# A nanobody against the helical face of YjbR

The surface this nanobody covers on Caulobacter YjbR is mostly helical, with exposed hydrophobic side chains and a cluster of aspartates at one edge. All structures and binding effects described here come from prediction, and none from experiment.

Target sequence: MTREHIMTPDAFSSLATRLSPAVKSHRVLDTVQFRLGGRAFATLGWPEAGRAVVKLSLKDQAAALALSDAVSVDASRPRNSGLTLIRLERIDDDAMAYILTAAFSEAYAKAARSQPARGRAATLGVG

Starting nanobody: QVQLVESGGGLVQPGRSLRLSCAASGYTISNKVLAWYRQAPGKQRELVASITRSGLKLYADSVKGRFTISRDNGKNTVYLQMNSLKPEDTAVYYCNVLFLDYWGQGTQVTVSS

Predicted complex (target, then binder):
Amino acid sequence: MTREHIMTPDAFSSLATRLSPAVKSHRVLDTVQFRLGGRAFATLGWPEAGRAVVKLSLKDQAAALALSDAVSVDASRPRNSGLTLIRLERIDDDAMAYILTAAFSEAYAKAARSQPARGRAATLGVG
Amino acid sequence: QVQLVESGGGLVQPGRSLRLSCAASGYTISNKVLAWYRQAPGKQRELVASITRSGLKLYADSVKGRFTISRDNGKNTVYLQMNSLKPEDTAVYYCNVLFLDYWGQGTQVTVSS
Repeated sequence: MTREHIMTPDAFSSLATRLSPAVKSHRVLDTVQFRLGGRAFATLGWPEAGRAVVKLSLKDQAAALALSDAVSVDASRPRNSGLTLIRLERIDDDAMAYILTAAFSEAYAKAARSQPARGRAATLGVG
Repeated sequence: QVQLVESGGGLVQPGRSLRLSCAASGYTISNKVLAWYRQAPGKQRELVASITRSGLKLYADSVKGRFTISRDNGKNTVYLQMNSLKPEDTAVYYCNVLFLDYWGQGTQVTVSS
């Protein structure tokens, strides 16, 4: 019963990949990155096994920190990075679902903002 | 068999309201994280709102202050109240038990004058 609420690496992967059909997972060394539009919004196994990092807006990071003591700021990174560390064995699935949906929503918003201004592609004369 | 059936969509004028419902059958949603997604033509499926087991709600920035997610565990149903609708809200709306690999047909919402 208590284990049903404790986050495992496999449960984390399932949560992250089920957020959208557009989420792609990529193995990078001993970690797994979860990406939307080529941008990683979560990494499992960083900085070590049993941990993860997610990328949050600063508002959502503050909310996540208040939600669970399993959540911390990566003090080794710039202060406005939004990089948020999680100890999987200390967070429940309800809190993890909130945090992962927030990370996904930020990634979705960033994908929309990062498109460079483009003119229409020139017509090549094919019909 | 598990089914998620969205309803309540339609054609409405800008500024109007709609309430979407998603009834679950063959599956109990009471202790699950629930979400609404939408997909407009040519776009990726967007998370619109989610509600956790404990009642924490998350909204996309594009709908904050206008949309409200709620659930009725007794009716095994999740709702999306959509106020102040804009043409940009035009999409097929899907409910989802978050992390369940199932996408129904959805319900079309069209906001047009």

Residues are numbered sequentially along each chain, without an antibody numbering scheme. The binder's CDR2 meets target Asp93, Asp94 and Tyr98, while CDR3 lies against target Leu15, Arg18 and Leu19. Its framework extends the interface to target Phe104 and Tyr108. Each design makes one swap in the binder and is compared with the parent, the best design up to that point.

## CDR2 around the acidic patch

Ser50Asn is predicted to bind much more weakly. The small CDR2 serine only grazes target Thr101, and with asparagine there is no reliable pose to inspect. Crowding is possible, but the contacts cannot show it. The starting design remains the parent.

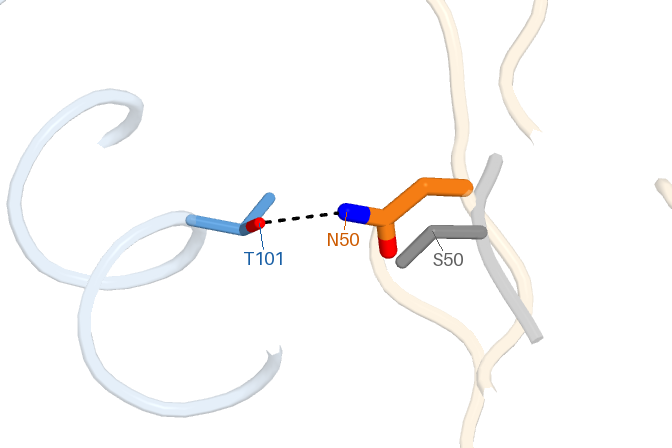
Ser50Asn beside target Thr101, with the old side chain gray, the new one orange and the target's residues blue. The close-ups each come from a single predicted structure, whose polar contacts are dashed; the discussion ignores those that don't recur across predictions.

For Arg53His, the predicted effect is strongly negative. Arginine forms a salt bridge with target Asp93 and packs against Asp94, whereas histidine retains only the backbone hydrogen bond to Asp94. The binder also shifts, breaking the backbone hydrogen bond from its Gln44 to target Tyr108. Shorter and mostly uncharged, histidine is probably a poor partner for these carboxylates, and arginine stays.

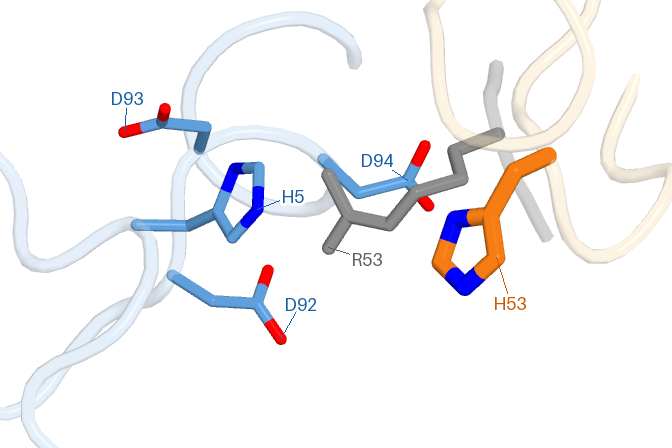
Arg53His with target His5, Asp92, Asp93 and Asp94.

Thr52Asn is also predicted to bind far more weakly and is discarded. Both side chains hydrogen-bond to target Asp94 and pack against it, but only threonine also rests on target Tyr98. Its compact shape and methyl group may let it serve polar and aromatic neighbours at once.

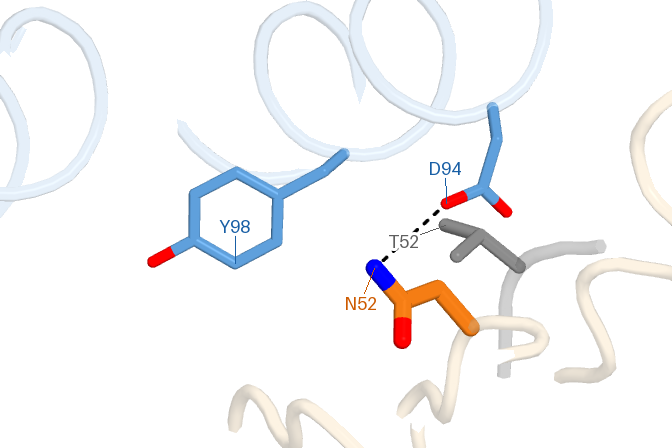
Thr52Asn with target Asp94 and Tyr98.

With Ser54Arg, the nanobody is predicted to bind more tightly. Serine hydrogen-bonds to target Asp94 through both side chain and backbone. Arginine preserves the backbone bond and forms salt bridges with target Asp92 and Asp94. This charge pairing apparently outweighs two changes elsewhere: binder Asp61 approaches the like-charged target Glu106, and binder Asp101 no longer packs on target Arg18. This design becomes the parent.

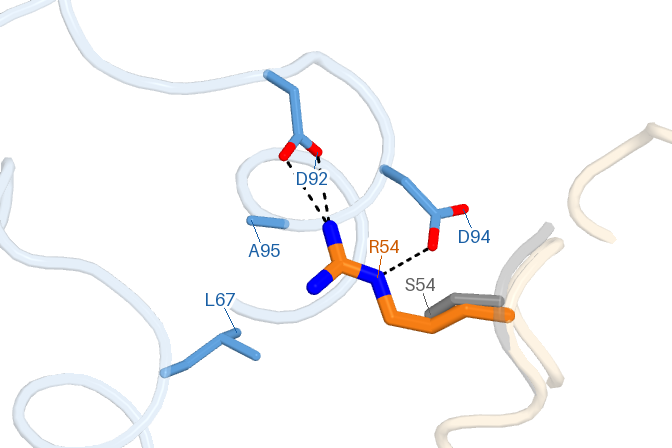
Ser54Arg with target Leu67, Asp92, Asp94 and Ala95.

## The helix face around target Ala97 and Thr101

Phe99Gln leaves predicted binding about the same. The CDR3 phenylalanine packs against target Leu15, Leu19 and Ala97, and glutamine keeps only the backbone hydrogen bond to target Arg18. New packing of binder Arg53 on target His5 and binder Leu98 on target Leu19 may compensate. The parent retains phenylalanine.

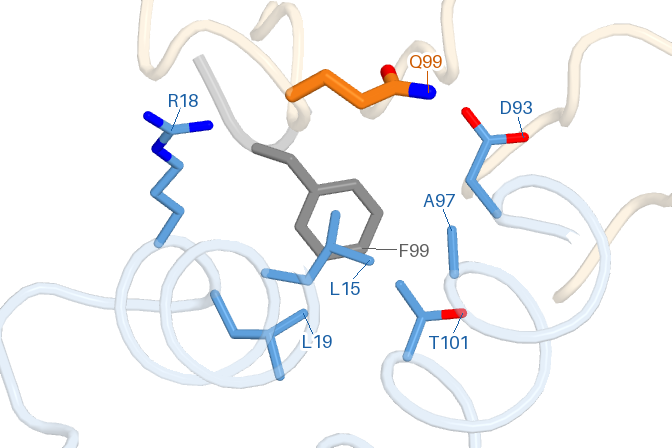
Phe99Gln with target Leu15, Arg18, Leu19 and Ala97.

Ser50Asn, now on the parent carrying Arg54, again has a strongly negative predicted effect and is dropped. This time asparagine packs against target Thr101 and hydrogen-bonds to it, but the whole binder moves. Several contacts appear, including a salt bridge from binder Arg53 to target Asp92, while the bond between binder Gln44 and target Tyr108 disappears. The larger side chain may make its contacts at the expense of the overall fit.

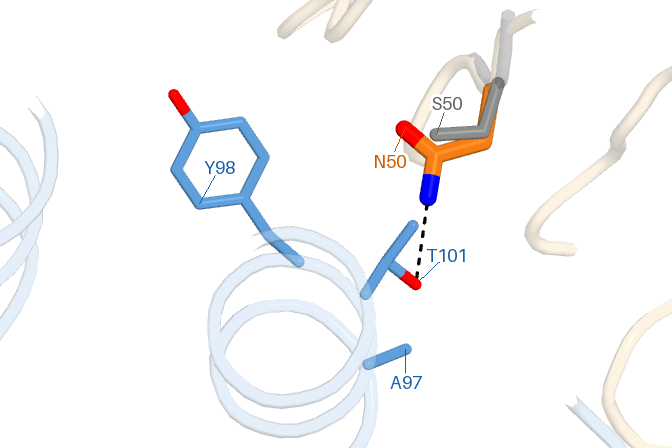
Ser50Asn with target Ala97, Tyr98 and Thr101.

The predicted effect of Leu58Phe is positive. Leucine, in CDR2, lies across target Tyr98, Thr101 and Ala102, and the broader ring covers these and reaches Ser105, plausibly burying more of the helix. One like-charge pairing replaces another, as binder Asp61 leaves target Glu106 and binder Lys64 nears target Lys59. The new parent is Ser54Arg/Leu58Phe.

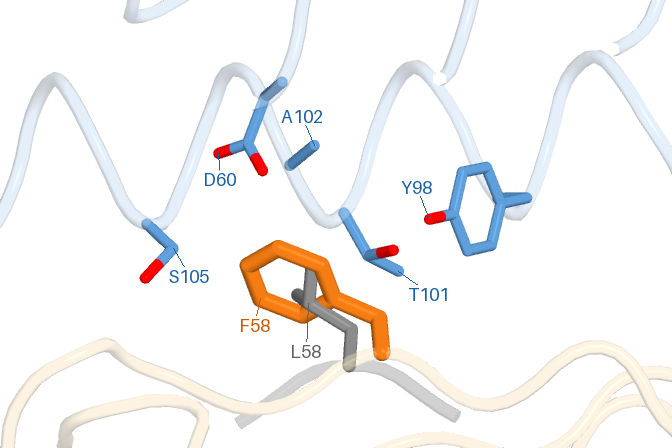
Leu58Phe with target Tyr98, Thr101, Ala102 and Ser105.

Ser50Thr is predicted to bind more weakly, so serine stays. Like serine, threonine only brushes target Thr101, and the contacts do not explain the loss. Together with the asparagine results, it suggests that this position has little room even for an added methyl group.

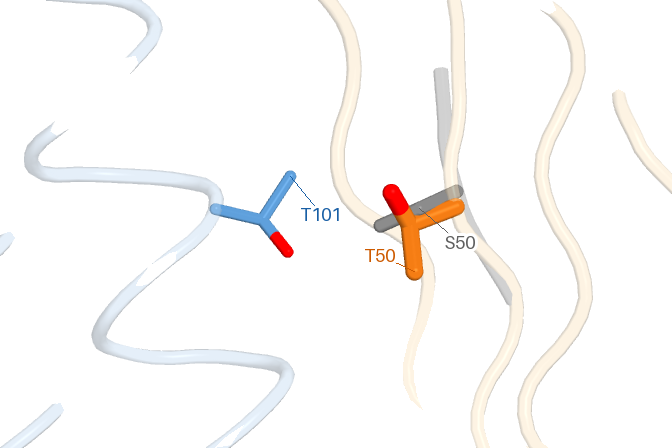
Ser50Thr with target Thr101.

## CDR3 beside target Arg18

Asp101Asn makes no appreciable difference to predicted binding and is not adopted. Either side chain has only marginal contact with target Arg18. Removing a negative charge near an arginine might seem costly, but this pair has no salt bridge to lose.

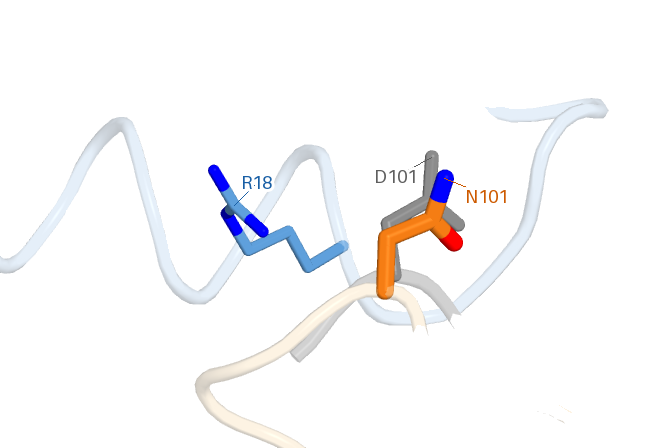
Asp101Asn with target Arg18.

Predicted binding is similarly unchanged by Leu98Asp. In this parent, leucine merely skims target Arg18, Leu19 and Thr101, while aspartate gains a backbone hydrogen bond to Arg18. Binder Phe99 adds packing on target Arg18 and Leu19, but binder Val33 loses target Ala97, and the like-charge pairing reverts to binder Asp61 and target Glu106. These changes seem to cancel, and leucine is retained.

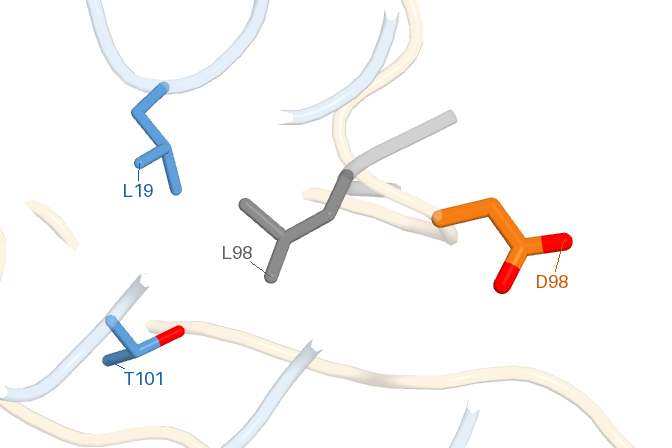
Leu98Asp with target Leu19 and Thr101.

Leu100Lys is predicted to be neutral too, and the parent stands. Both residues hardly reach target Arg18, which is probably why the added positive charge is tolerated. Binder Thr52 loses its packing on target Tyr98 without evident cost, so that contact alone is unlikely to explain the Thr52Asn result.

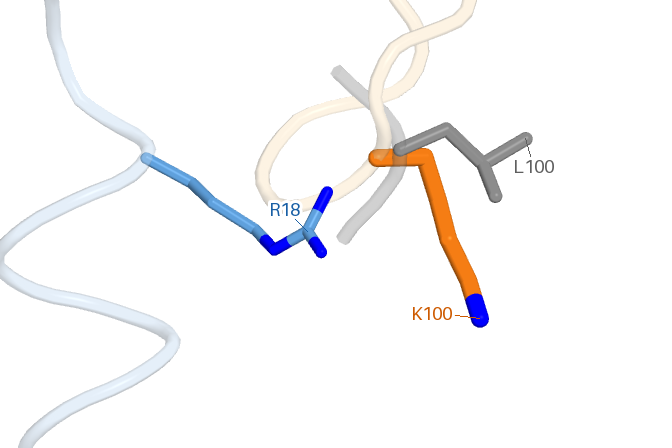
Leu100Lys with target Arg18.

## Side-chain shape across CDR2 and CDR3

The Thr52Tyr design is predicted to bind more weakly and is set aside. Tyrosine packs on target Asp94, Ala97 and Tyr98 and hydrogen-bonds to Thr101, but gives up threonine's hydrogen bond to Asp94. The backbone bonds from binder Arg54 to target Asp94 and from binder Phe99 to target Arg18 also vanish, as does binder Val33's packing on target Ala97. Both replacements at position 52 are larger than threonine, so a compact residue may simply fit best.

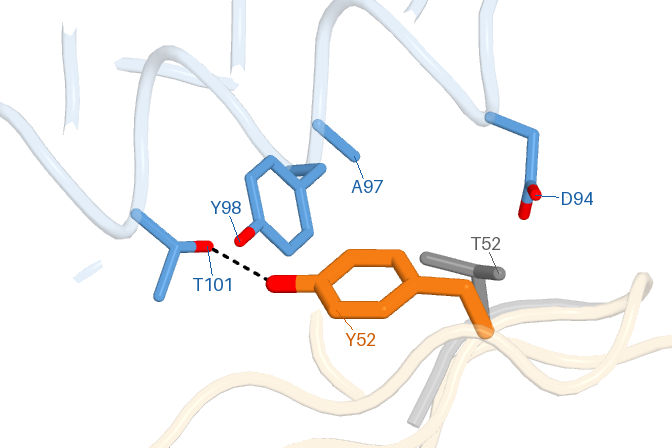
Thr52Tyr with target Asp94, Ala97, Tyr98 and Thr101.

Phe58Val is predicted to bind about as well as the parent, which keeps phenylalanine. Valine still covers target Tyr98, Thr101 and Ala102 but falls short of Ser105. The binder settles differently, with new hydrogen bonds from its Tyr59 backbone to target Ser105 and from its Tyr37 to the target's Arg18 backbone. These may offset the lost contacts of binder Gln44 with target Tyr108 and binder Leu47 with target Thr101. Size alone therefore does not account for the results at position 58.

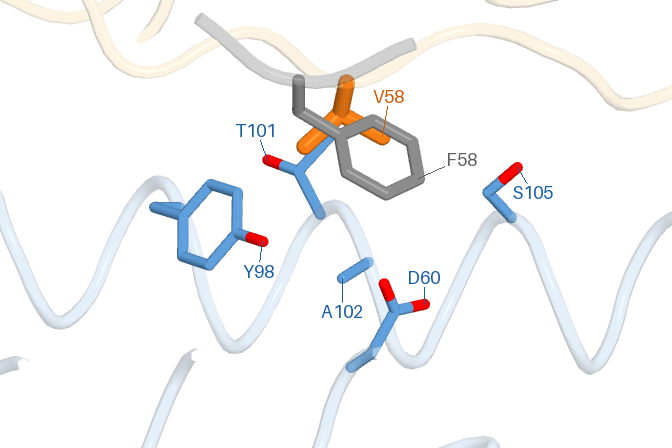
Phe58Val with target Tyr98, Thr101, Ala102 and Ser105.

Phe99Ile has a negative predicted effect and is not carried forward. Isoleucine preserves the backbone hydrogen bond to target Arg18 but loses the ring's packing on target Leu15. Glutamine lost that packing too, on an earlier parent and without penalty, so the contacts leave the difference unexplained.

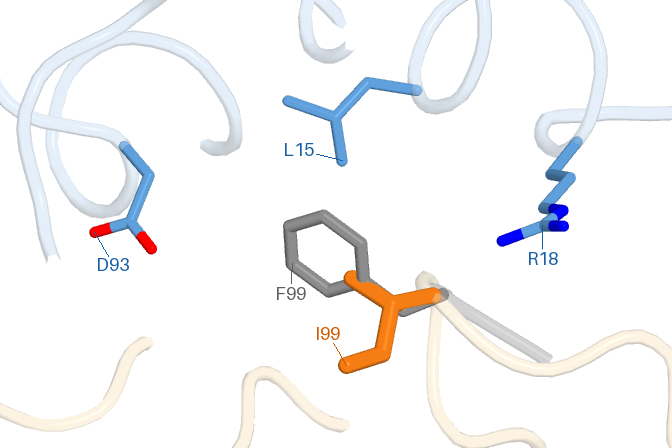
Phe99Ile with target Leu15, Arg18 and Asp93.

After Arg53Lys, predicted binding holds steady. Arginine here forms salt bridges with both target Asp93 and Asp94. Lysine keeps the one to Asp93, along with the packing and backbone bond at Asp94. Set against histidine, this suggests that a long, positively charged side chain is what matters. Arginine remains in place.

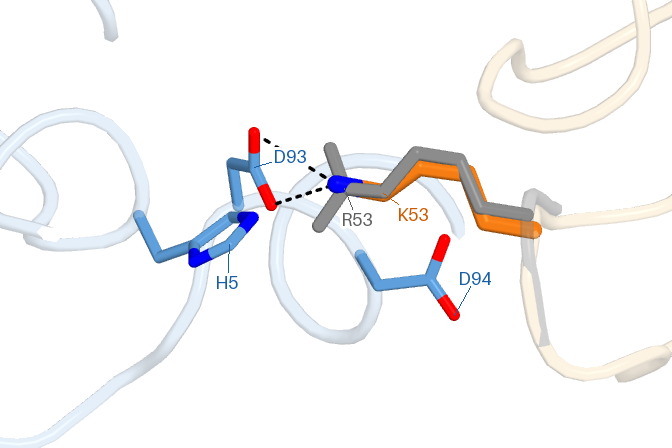
Arg53Lys with target His5, Asp93 and Asp94.

Leu98Tyr is predicted to bind far more weakly and is rejected. Where leucine makes only glancing contact, tyrosine packs against target Leu15, Leu19 and Ala97 and hydrogen-bonds to Thr101. Binder Arg53 also gains a hydrogen bond to target His5. These added contacts do not explain the loss, although the tolerance of aspartate suggests that the ring may be too bulky.

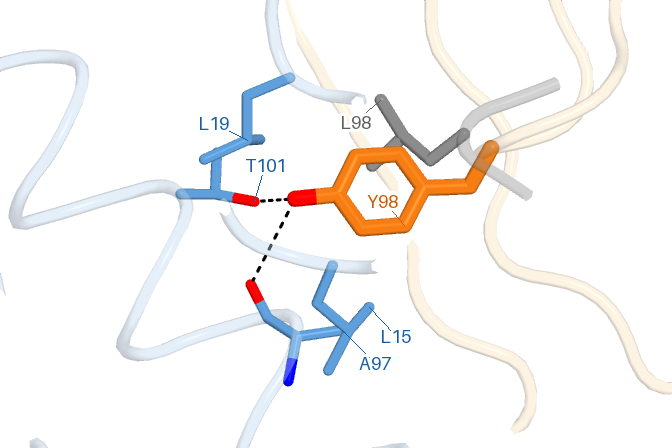
Leu98Tyr with target Leu15, Leu19, Ala97 and Thr101.

## The resulting complex

The best design is Ser54Arg/Leu58Phe, which is predicted to bind far more tightly than the starting nanobody and has a confidently modelled interface.

Final sequence: QVQLVESGGGLVQPGRSLRLSCAASGYTISNKVLAWYRQAPGKQRELVASITRRGLKFYADSVKGRFTISRDNGKNTVYLQMNSLKPEDTAVYYCNVLFLDYWGQGTQVTVSS

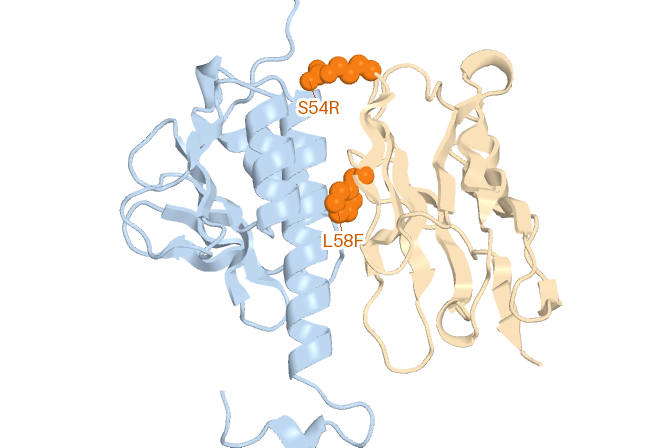
The whole final complex, with the target pale blue, the binder pale orange and the side chains changed by Ser54Arg/Leu58Phe as orange spheres.

## What this target wants from a binder

The predictions favor long, positively charged side chains facing target Asp92, Asp93 and Asp94: arginine or lysine at binder position 53, and arginine at 54. Beside them, they favor a compact threonine at 52 and a small serine at 50. Position 58 suits a hydrophobic residue lying across target Tyr98, Thr101 and Ala102, where phenylalanine improves on leucine and valine does about as well in a shifted pose.

Binder Val33, Tyr37, Gln44, Glu46, Leu47 and Leu56 supply further contacts, and Asp61 pairs with target Lys59, though none of these positions is tested. In CDR3, position 99 holds target Arg18 through its backbone and accepts phenylalanine or glutamine, while the modelled interface tolerates changes of charge at 98, 100 and 101.

The swaps to avoid, on these predictions, are larger residues at 50 and 52, histidine at 53, tyrosine at 98 and isoleucine at 99. Several of them add contacts yet weaken predicted binding, so a new contact is best judged by how the rest of the interface fares.